# Mutating a minibinder against a Tyr recombinase domain-containing protein

The target is a Tyr recombinase domain-containing protein from unclassified Thermoplasmatales.

Target sequence: MRSIVRSSEKFEVRILRPSEWETIRDAMDTDTKRICTSLLVTGMRYAELQRFRENPDWLDGKFIYLPRGSMLKVKAKQKERAIRLSDMGKTLIKDLFQAPYPMPELSAFDMRLRRLSKRILEGPPINNKTFRKTWESWLVFYYPEKALQIALSQGHTTTTQYEHYLNIPFDEDDRKEMRKWVEGWI

Starting binder: SKIEALREKAIRIFGDEELADEYIKIMKELGADIDPDEVLEILGLDPLNYSYEYDELYDEALEFVKSFQQ

In silico complex, binder last:
């Protein structure tokens, strides 16, 4: 018997202003802070960070070299790329390898972020993808003439993905606060 | 069965039976080795439109797949 197919519930990944990031970061336990800081300063997907944590030799200078995935057809779409780090990112990413416990399962981690952000922040809750979207939005805002370098680092080339970042209403205070995070990226 | 329950949840999340079947197929082939957002991208879906309920589907699918690999 076929049921009537319902449309999926709409969700939209929010971003964080620098002040919002620092506020919620300061409320995180050590392990959550380590993971979220690493996601922010790299812009990685969650599973990419999990793999990188197991492969510290992918870090070389200010770049993290993500290899192409396995030879399976579906994984062939995962592009080999070099993630560029800011000065602070280079310093902070090394702490990822000092973590004593494996990273949580995806749903557990995102539920933790949901609960924390509902308590700490105004506006919609966050998930792990918030950090990648935030990082890309900060880079696009701070380095508006570097679209190619941003796309290469973050592993996307479509205009549709870039449209998510073009109309973000950051102000001068955001630019000042964002500087310490993005400085030296390029 | 677990596979039928996964399929029904996937249909609910994606709103499309064909996408749900393709999602399960991809997870069976690659679940442990593919990013949860990459699966969505392969299906032509925008990962930025999915979160908590999808995360549960992904983790359940991954757990199911891993039970066959042991």
């Amino acid at each position: 018997m076929r049921s009537i197919v319902r449309s999926s519930e709409k969700f939209e990944v929010r971003i964080l202003r620098p002040s919002e990031w620092e506020t919620i970061r300061d409320a995180m336990d050590t392990d959550t802070k380590r993971i979220c800081t690493s996601l922010l300063v790299t812009g990685m997907r969650y599973a990419e960070l999990q793999r990188f944590r197991e492969n510290p030799d992918w870090l070389d200078g200010k770049f993290i070299y993500l290899p192409r995935g396995s030879m399976l057809k579906v994984k062939a779409k995962q592009k080999e790329r070099a993630i560029r780090l800011s000065d602070m990112g280079k310093t902070l990413i090394k702490d990822l390898f000092q973590a004593p416990y494996p990273m949580p399962e995806l749903s557990a981690f995102d539920m933790r972020l949901r609960r924390l952000s509902k308590r700490i922040l105004e506006g919609p809750p966050i998930n792990n993808k918030t950090f990648r979207k935030t990082w890309e939005s900060w880079l696009v805002f701070y380095y508006p003439e570097k679209a190619l370098q941003i796309a290469l680092s973050q592993g996307h080339t479509t205009t549709t993905q870039y449209e998510h970042y073009l109309n973000i209403p950051f102000d001068e205070d955001d630019r000042k606060e964002m500087r310490k995070w993005v400085e030296g990226w390029i | 069965s677990k596979i039928e329950a996964l399929r029904e949840k996937a249909i609910r999340i994606f709103g499309d039976e064909e996408l749900a079947d393709e999602y399960i197929k991809i997870m069976k082939e690659l679940g442990a080795d593919i990013d949860p957002d990459e699966v969505l991208e392969i299906l032509g879906l925008d990962p930025l439109n999915y979160s908590y309920e999808y995360d549960e589907l992904y983790d359940e699918a991954l757990e199911f797949v891993k039970s066959f690999q042991q």

Every complex here is a computed model, so every binding outcome is a prediction rather than a measurement.

## Trial 1: Glu38Pro, Ser51Ala

Q: What do Glu38Pro and Ser51Ala do for the starting binder?

A: They are predicted to impair binding greatly. Binder Glu38 originally rests against target Gln78, while Ser51 touches target Phe11 and hydrogen-bonds to Asn127. The variant has no reliable placement, perhaps because proline strains the helix or alanine lacks the hydroxyl. The start remains the baseline.

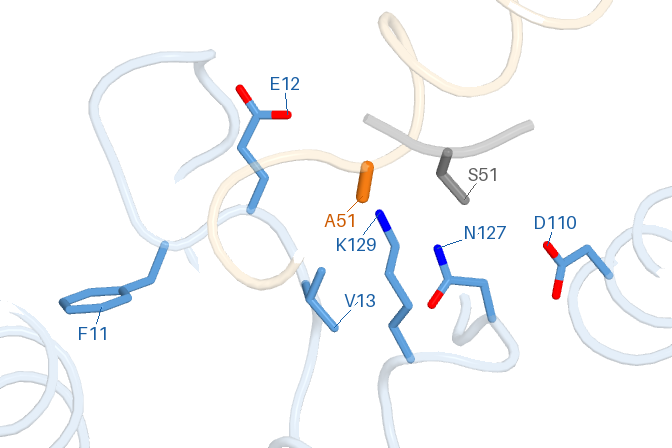
Ser51Ala, with the old side chain gray, the new one orange, and target residues including Phe11 and Asn127 blue. Here and below, any dashes link polar atoms that lie close in one sampled model; the text counts only contacts that most of the models share.

## Trial 2: Asp35His, Leu48Phe, Tyr50Ser, Glu56Leu

Q: How do these four mutations fare?

A: They bring a large predicted loss. In the baseline, binder Leu48 pairs backbones with target Val13 and nestles against Val13, Lys133 and His164. Phenylalanine may fit poorly there, but the model is too uncertain to assign blame.

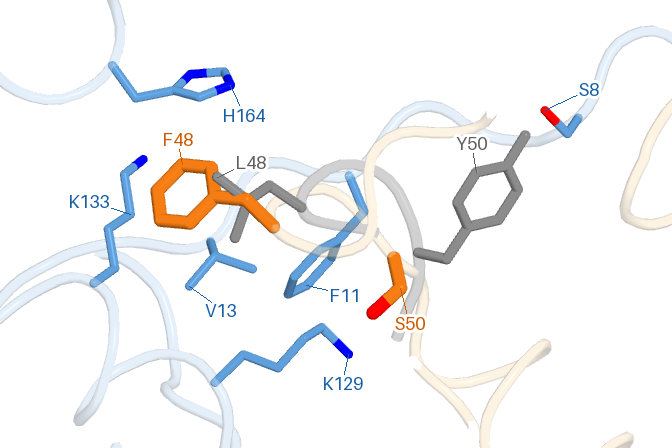
Leu48Phe and Tyr50Ser, overlaid on the baseline pose near target Val13, Lys129 and His164.

## Trial 3: Leu48Glu, Tyr52Asp

Q: What if binder Leu48 and Tyr52 become acids?

A: Predicted binding is sharply reduced, and no convincing complex forms. Tyr52 normally lies against target Phe11, Asp110, Arg114 and Pro125. Both mutations remove nonpolar surface, and the new aspartate may repel target Asp110.

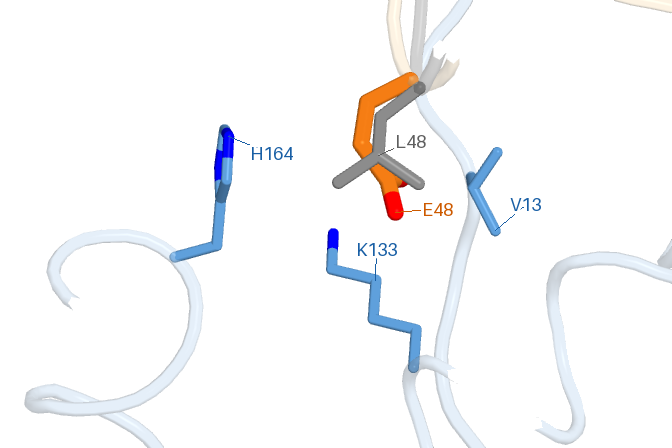
Leu48Glu, overlaid on the baseline pose near target Val13, Lys133 and His164.

## Trial 4: Leu30Val, Asp33Tyr

Q: What comes of a smaller helix residue and an aromatic loop residue?

A: A large predicted gain, making this the new baseline. Binder Val30 keeps leucine's contact with target Leu72 but loses Val74. Tyr33 grazes target Gly69, Ser70 and Met71, whereas aspartate had no consistent partner. These modest changes do not explain the gain.

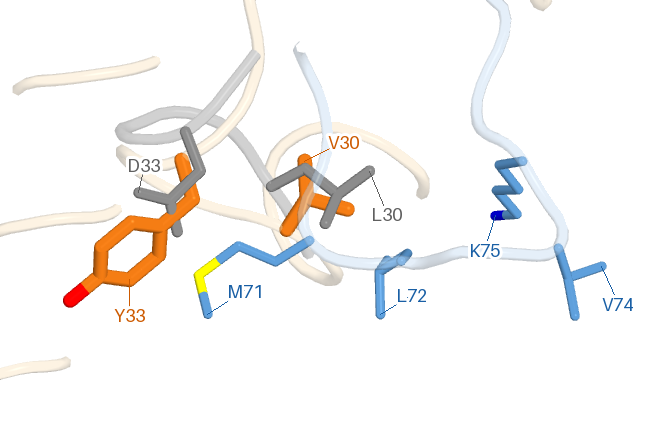
Asp33Tyr and Leu30Val beside target Met71, Leu72 and Val74.

## Trial 5: Leu48Ser, Asp55Tyr

Q: How does this baseline respond to Leu48Ser with Asp55Tyr?

A: The variant is far inferior by the score, with no dependable pose. Binder Asp55 sits near target Asp110, so tyrosine should relieve repulsion, but serine offers little to replace leucine's packing against target Val13, Lys129 and His164.

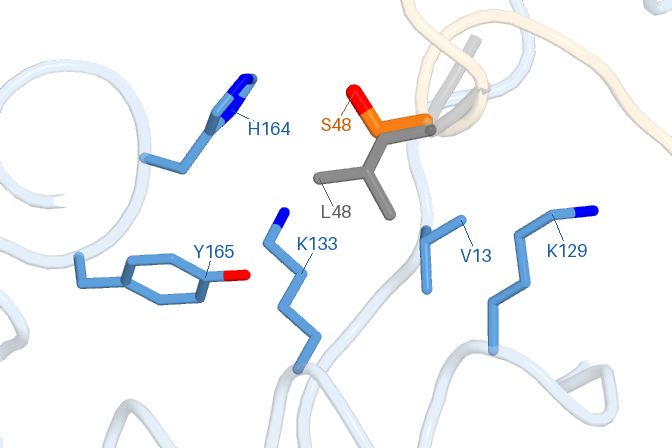
Leu48Ser, overlaid on the baseline pose near target Val13, Lys129 and His164.

## Trial 6: Arg12Lys, Leu48Phe, Asp55Tyr, Asp59Thr

Q: Where does this combination lead?

A: It is computed to be strongly unfavorable, and its placement is uncertain. Binder Arg12 only brushes the target, so the likelier causes lie at the other positions, including Asp59, which hydrogen-bonds to target Ser107.

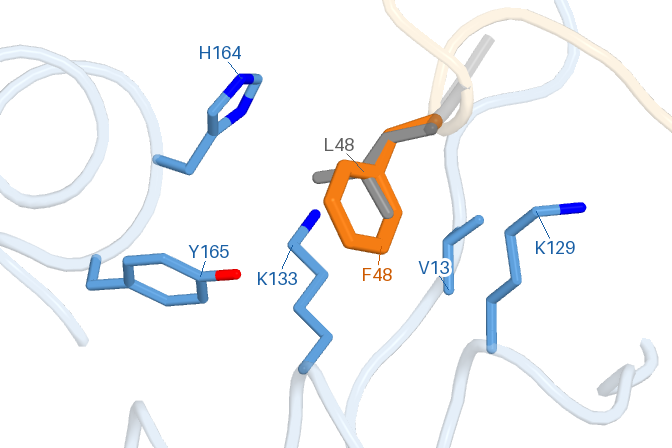
Leu48Phe, overlaid on the baseline pose near target Val13 and His164.

## Trial 7: Leu48Ser, Ser51Asp

Q: What if Leu48Ser comes with Ser51Asp?

A: Predicted binding is much reduced, with no settled arrangement. The pair may disturb two holds of one binder loop: Leu48 against target Val13, and Ser51's hydrogen bond to target Asn127.

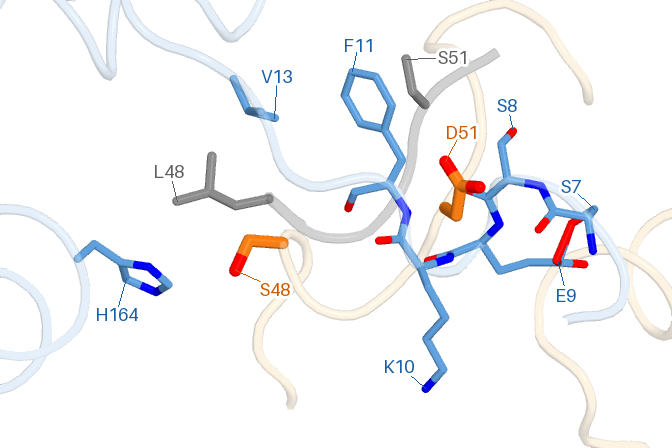
Leu48Ser and Ser51Asp, overlaid on the baseline pose near target Lys10, Phe11 and Val13.

## Trial 8: Ser51Asp, Asp55Tyr

Q: And Ser51Asp with Asp55Tyr, leaving binder Leu48 alone?

A: This too is a large predicted loss without a trustworthy pose. Disrupting the hydrogen bond to target Asn127, or adding bulk beside target Leu106, could contribute.

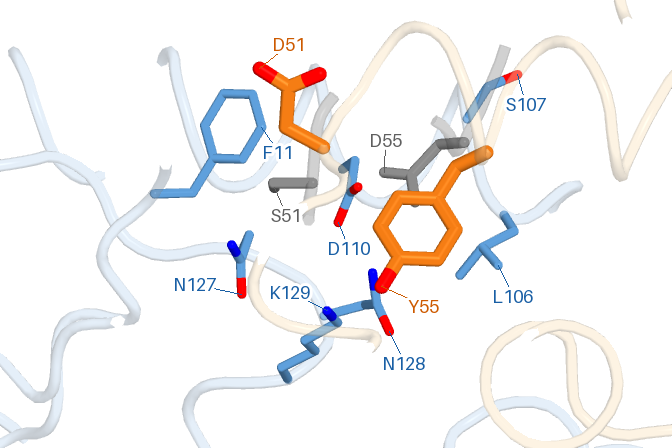
Asp55Tyr and Ser51Asp beside target Phe11, Leu106, Asp110 and Asn127.

## Trial 9: Glu38Lys, Glu41Tyr, Tyr52Lys, Glu56Asn

Q: What happens when three acids go and two lysines arrive?

A: Binding is predicted to be severely impaired, and the docking is unresolved. In the baseline, binder Glu38 hydrogen-bonds to the target backbone at Ser70, Lys77 and Gln78, and Glu41 forms a salt bridge with target Arg45. That basic patch plausibly prefers acids, though losing the binder's Tyr52 ring may also matter.

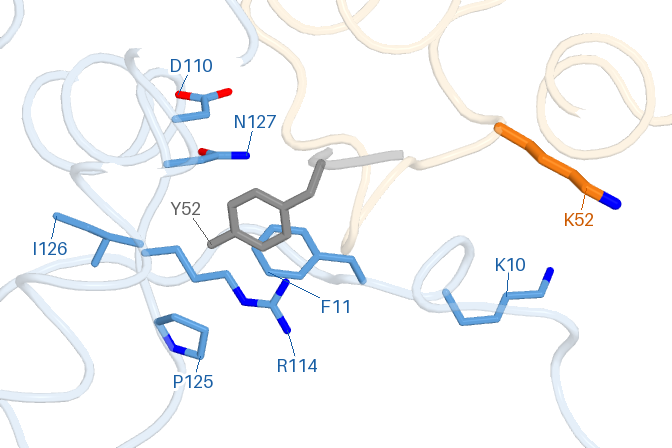
Tyr52Lys, overlaid on the baseline pose near target Phe11, Asp110 and Arg114.

## Trial 10: Leu48Ser, Ser51Asp, Asp55Tyr, Glu63Arg

Q: What if three mutations already tried in pairs are combined with Glu63Arg?

A: The result is far superior by the score and becomes the baseline. The binder shifts. Its Ser48 hydrogen-bonds to target Lys10 and pairs backbones with Phe11 instead of Val13. Binder Asp51 forms a salt bridge with target Arg114, and Tyr55 lies against target Leu106, Ser107 and Asp110 without aspartate's like charge. Binder Arg63, at a previously idle position, forms a salt bridge with target Glu105.

Old polar links to target Arg45 and His164 disappear. Better charge matching may favor the new pose, but Arg63 cannot take sole credit, since the other three are never tested as a trio.

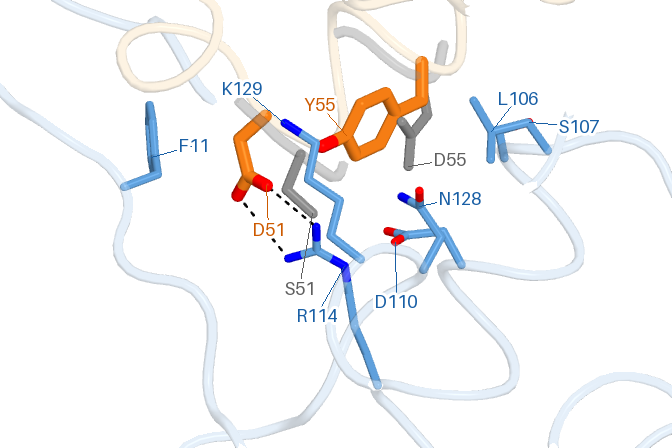
Asp55Tyr and Ser51Asp beside target Phe11, Leu106, Asp110 and Arg114.

## Trial 11: Ala32Trp, Glu38Asp, Asp46Ser, Asp59Thr

Q: How does the repositioned binder take these mutations?

A: They are computed to be highly unfavorable, leaving no credible pose. Three binder acids may lose their holds: Glu38 on the backbone of target Lys77 and Gln78, Asp46 on target Lys10, and Asp59 on target Leu106 and Ser107.

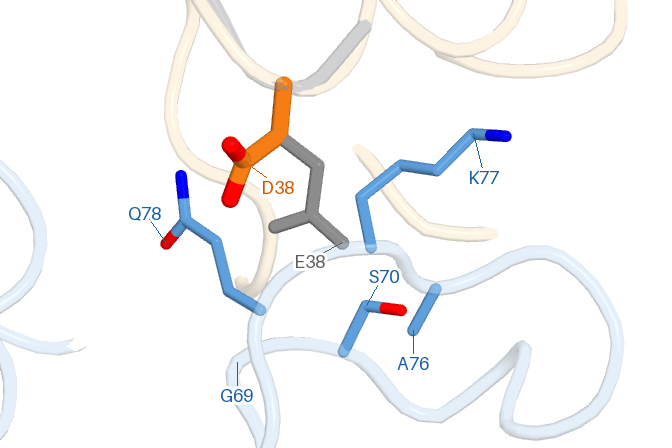
Glu38Asp, overlaid on the baseline pose near target Lys77 and Gln78.

## Trial 12: Ala32Asp, Glu56Lys

Q: What follows from adding one charge and reversing another?

A: Predicted binding is essentially unchanged, and the baseline stays. Binder Asp32 approaches the like-charged target Glu54, while position 56 still only skims target Ser107. The salt bridge from binder Asp51 to target Arg114 vanishes, suggesting it is dispensable.

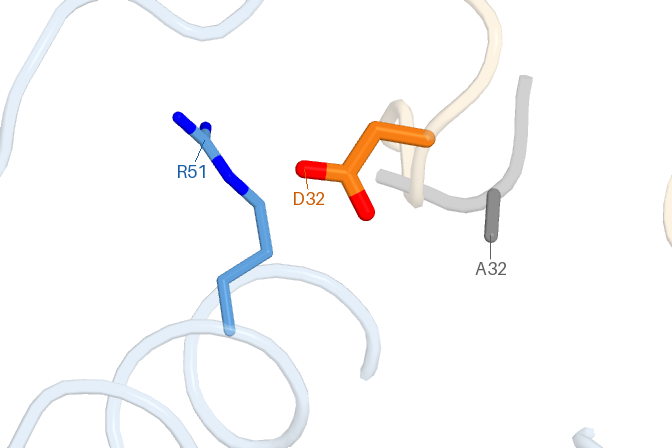
Ala32Asp beside target Arg51.

## Trial 13: Tyr33Gly, Ser48Leu

Q: What if Tyr33Gly accompanies a return to leucine at 48?

A: A large predicted loss follows. Binder Tyr33 leans on target Arg51 and hydrogen-bonds to Glu54, whereas glycine offers only a backbone hydrogen bond to Arg51. Binder Leu48 keeps the backbone pairing with target Phe11 but loses the hydrogen bond to Lys10. Either change could be responsible.

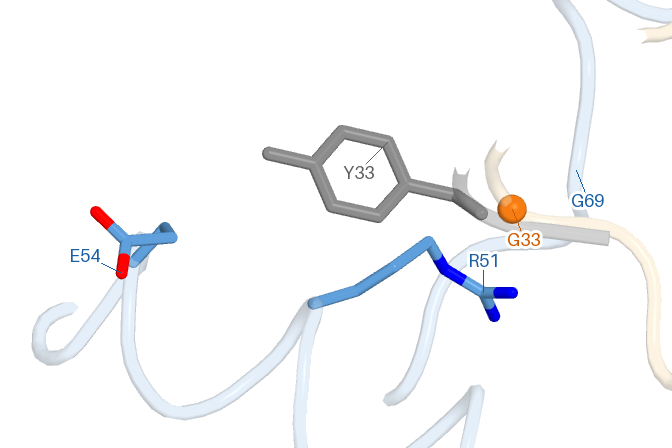
Tyr33Gly beside target Arg51, Glu54 and Gly69.

## Trial 14: Pro47Tyr, Glu53Gln, Asp59Phe, Arg63His

Q: How does this more aromatic variant compare?

A: It is far inferior by the score and cannot be placed reliably. Phenylalanine cannot reproduce binder Asp59's hydrogen bonds, and mostly neutral histidine is probably a poor partner for target Glu105.

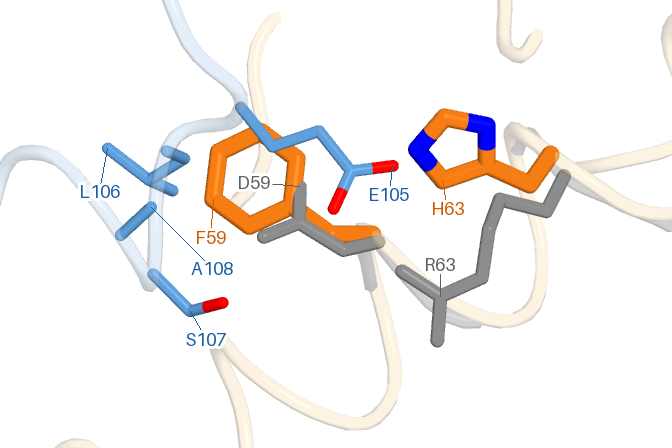
Asp59Phe and Arg63His, overlaid on the baseline pose near target Glu105, Leu106 and Ser107.

## Trial 15: Val30Ile, Asp51Leu

Q: What does extra hydrophobic bulk do here?

A: It is predicted to impair binding substantially. Binder Ile30 loses valine's snug contact with target Ser70 and Leu72, and Leu51 keeps target Phe11 but not the Arg114 salt bridge. Binder Tyr33 and Tyr52 also lose packing. Given trial 12, lost packing seems a likelier cause than the bridge.

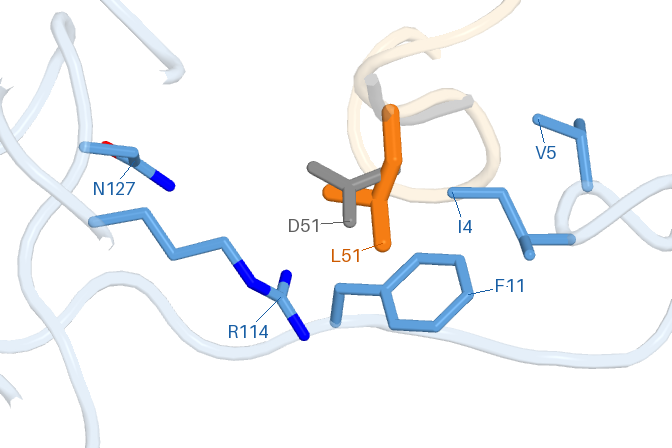
Asp51Leu beside target Phe11 and Arg114.

## Trial 16: Glu38Ala, Ser48Thr

Q: What about trimming binder Glu38 and adding a methyl to Ser48?

A: Predicted binding is greatly reduced. Alanine gives up the hydrogen bonds to target Lys77 and Gln78, and threonine loses the one to target Lys10. The binder moves, shedding packing against target Arg51, Ser70 and Lys75, so the original residues may help fix its position.

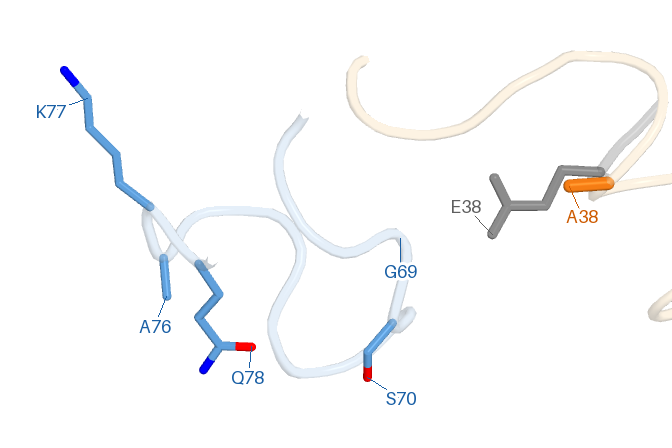
Glu38Ala beside target Ser70, Lys77 and Gln78.

## Trial 17: Ile34Ser, Asp35Trp, Ile42Ala, Asp59Asn

Q: What happens when two isoleucines and two aspartates are replaced?

A: The predicted loss is large, and no clear pose emerges. The binder's isoleucines had contacted target Ser70 and Lys75, and its Asp35 had hydrogen-bonded to target Gln78. Those contacts are probably disrupted, so the subtler Asp59Asn cannot be judged separately.

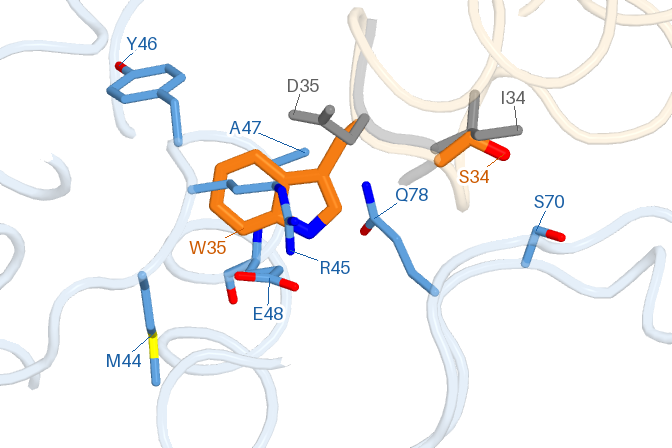
Asp35Trp and Ile34Ser, overlaid on the baseline pose near target Arg45, Ser70 and Gln78.

## Trial 18: Val30Tyr, Tyr33Asp, Ile42Ala, Tyr55Asp

Q: What if two original aspartates return alongside Val30Tyr and Ile42Ala?

A: This is computed to be very unfavorable. Binder Tyr30 reaches target Met71 and Leu72, but Asp33 loses target Arg51 and Glu54, Ala42 loses target Lys75, and Asp55 again puts a negative charge beside target Asp110. Several of these changes may contribute.

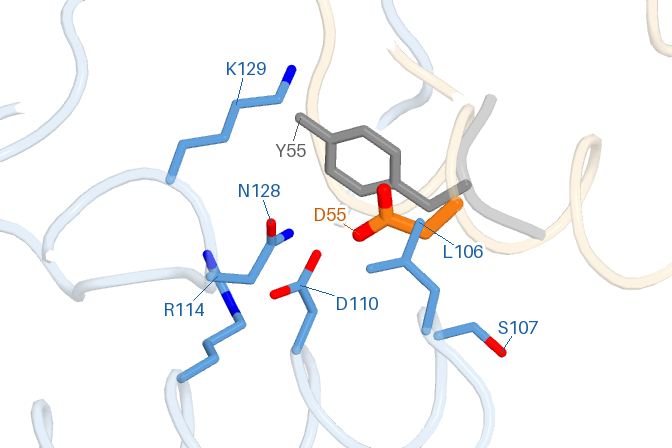
Tyr55Asp beside target Leu106, Ser107 and Asp110.

## What this target wants from a binder

The best design comes from trial 10 and is far superior to the start by the score, with a confidently modeled interface. It carries Leu30Val, Asp33Tyr, Leu48Ser, Ser51Asp, Asp55Tyr and Glu63Arg.

Final binder: SKIEALREKAIRIFGDEELADEYIKIMKEVGAYIDPDEVLEILGLDPSNYDYEYYELYDEALRFVKSFQQ

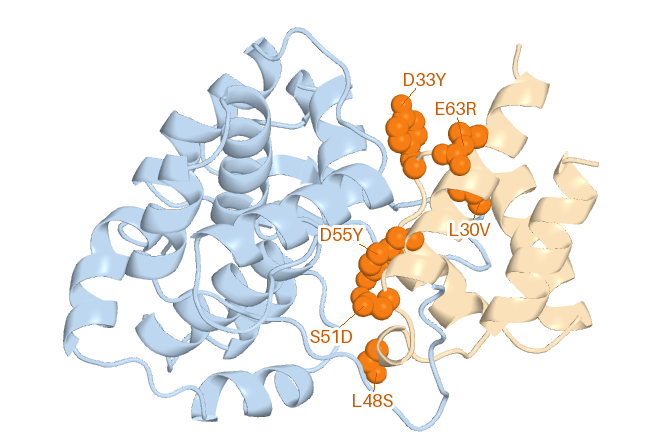
The final complex, with the target pale blue, the binder pale orange and the mutated side chains as orange spheres.

Because mutations always come in groups, preferences at single positions are inferences. The predictions favor binder tyrosines at 52 and 55 against the target helix spanning Leu106 to Met111, with Asp59 hydrogen-bonding to that helix and Arg63 facing target Glu105. Elsewhere they favor binder Tyr33 against target Arg51 and Glu54, aliphatic residues at 30, 34 and 42 along the target's Ser70 to Lys75 loop, and Glu38 reaching the backbone of target Lys77 and Gln78. Small polar residues at binder 46, 48 and 51 suit the area around target Lys10 and Phe11 in the final pose.

The predictions disfavor variants that replace binder Glu38 or Asp59, put a charge at 52, or strip the ring from 33. They favor Ser48, Asp51, Tyr55 and Arg63 as a set, since every pair drawn from the first three is a predicted loss on its own.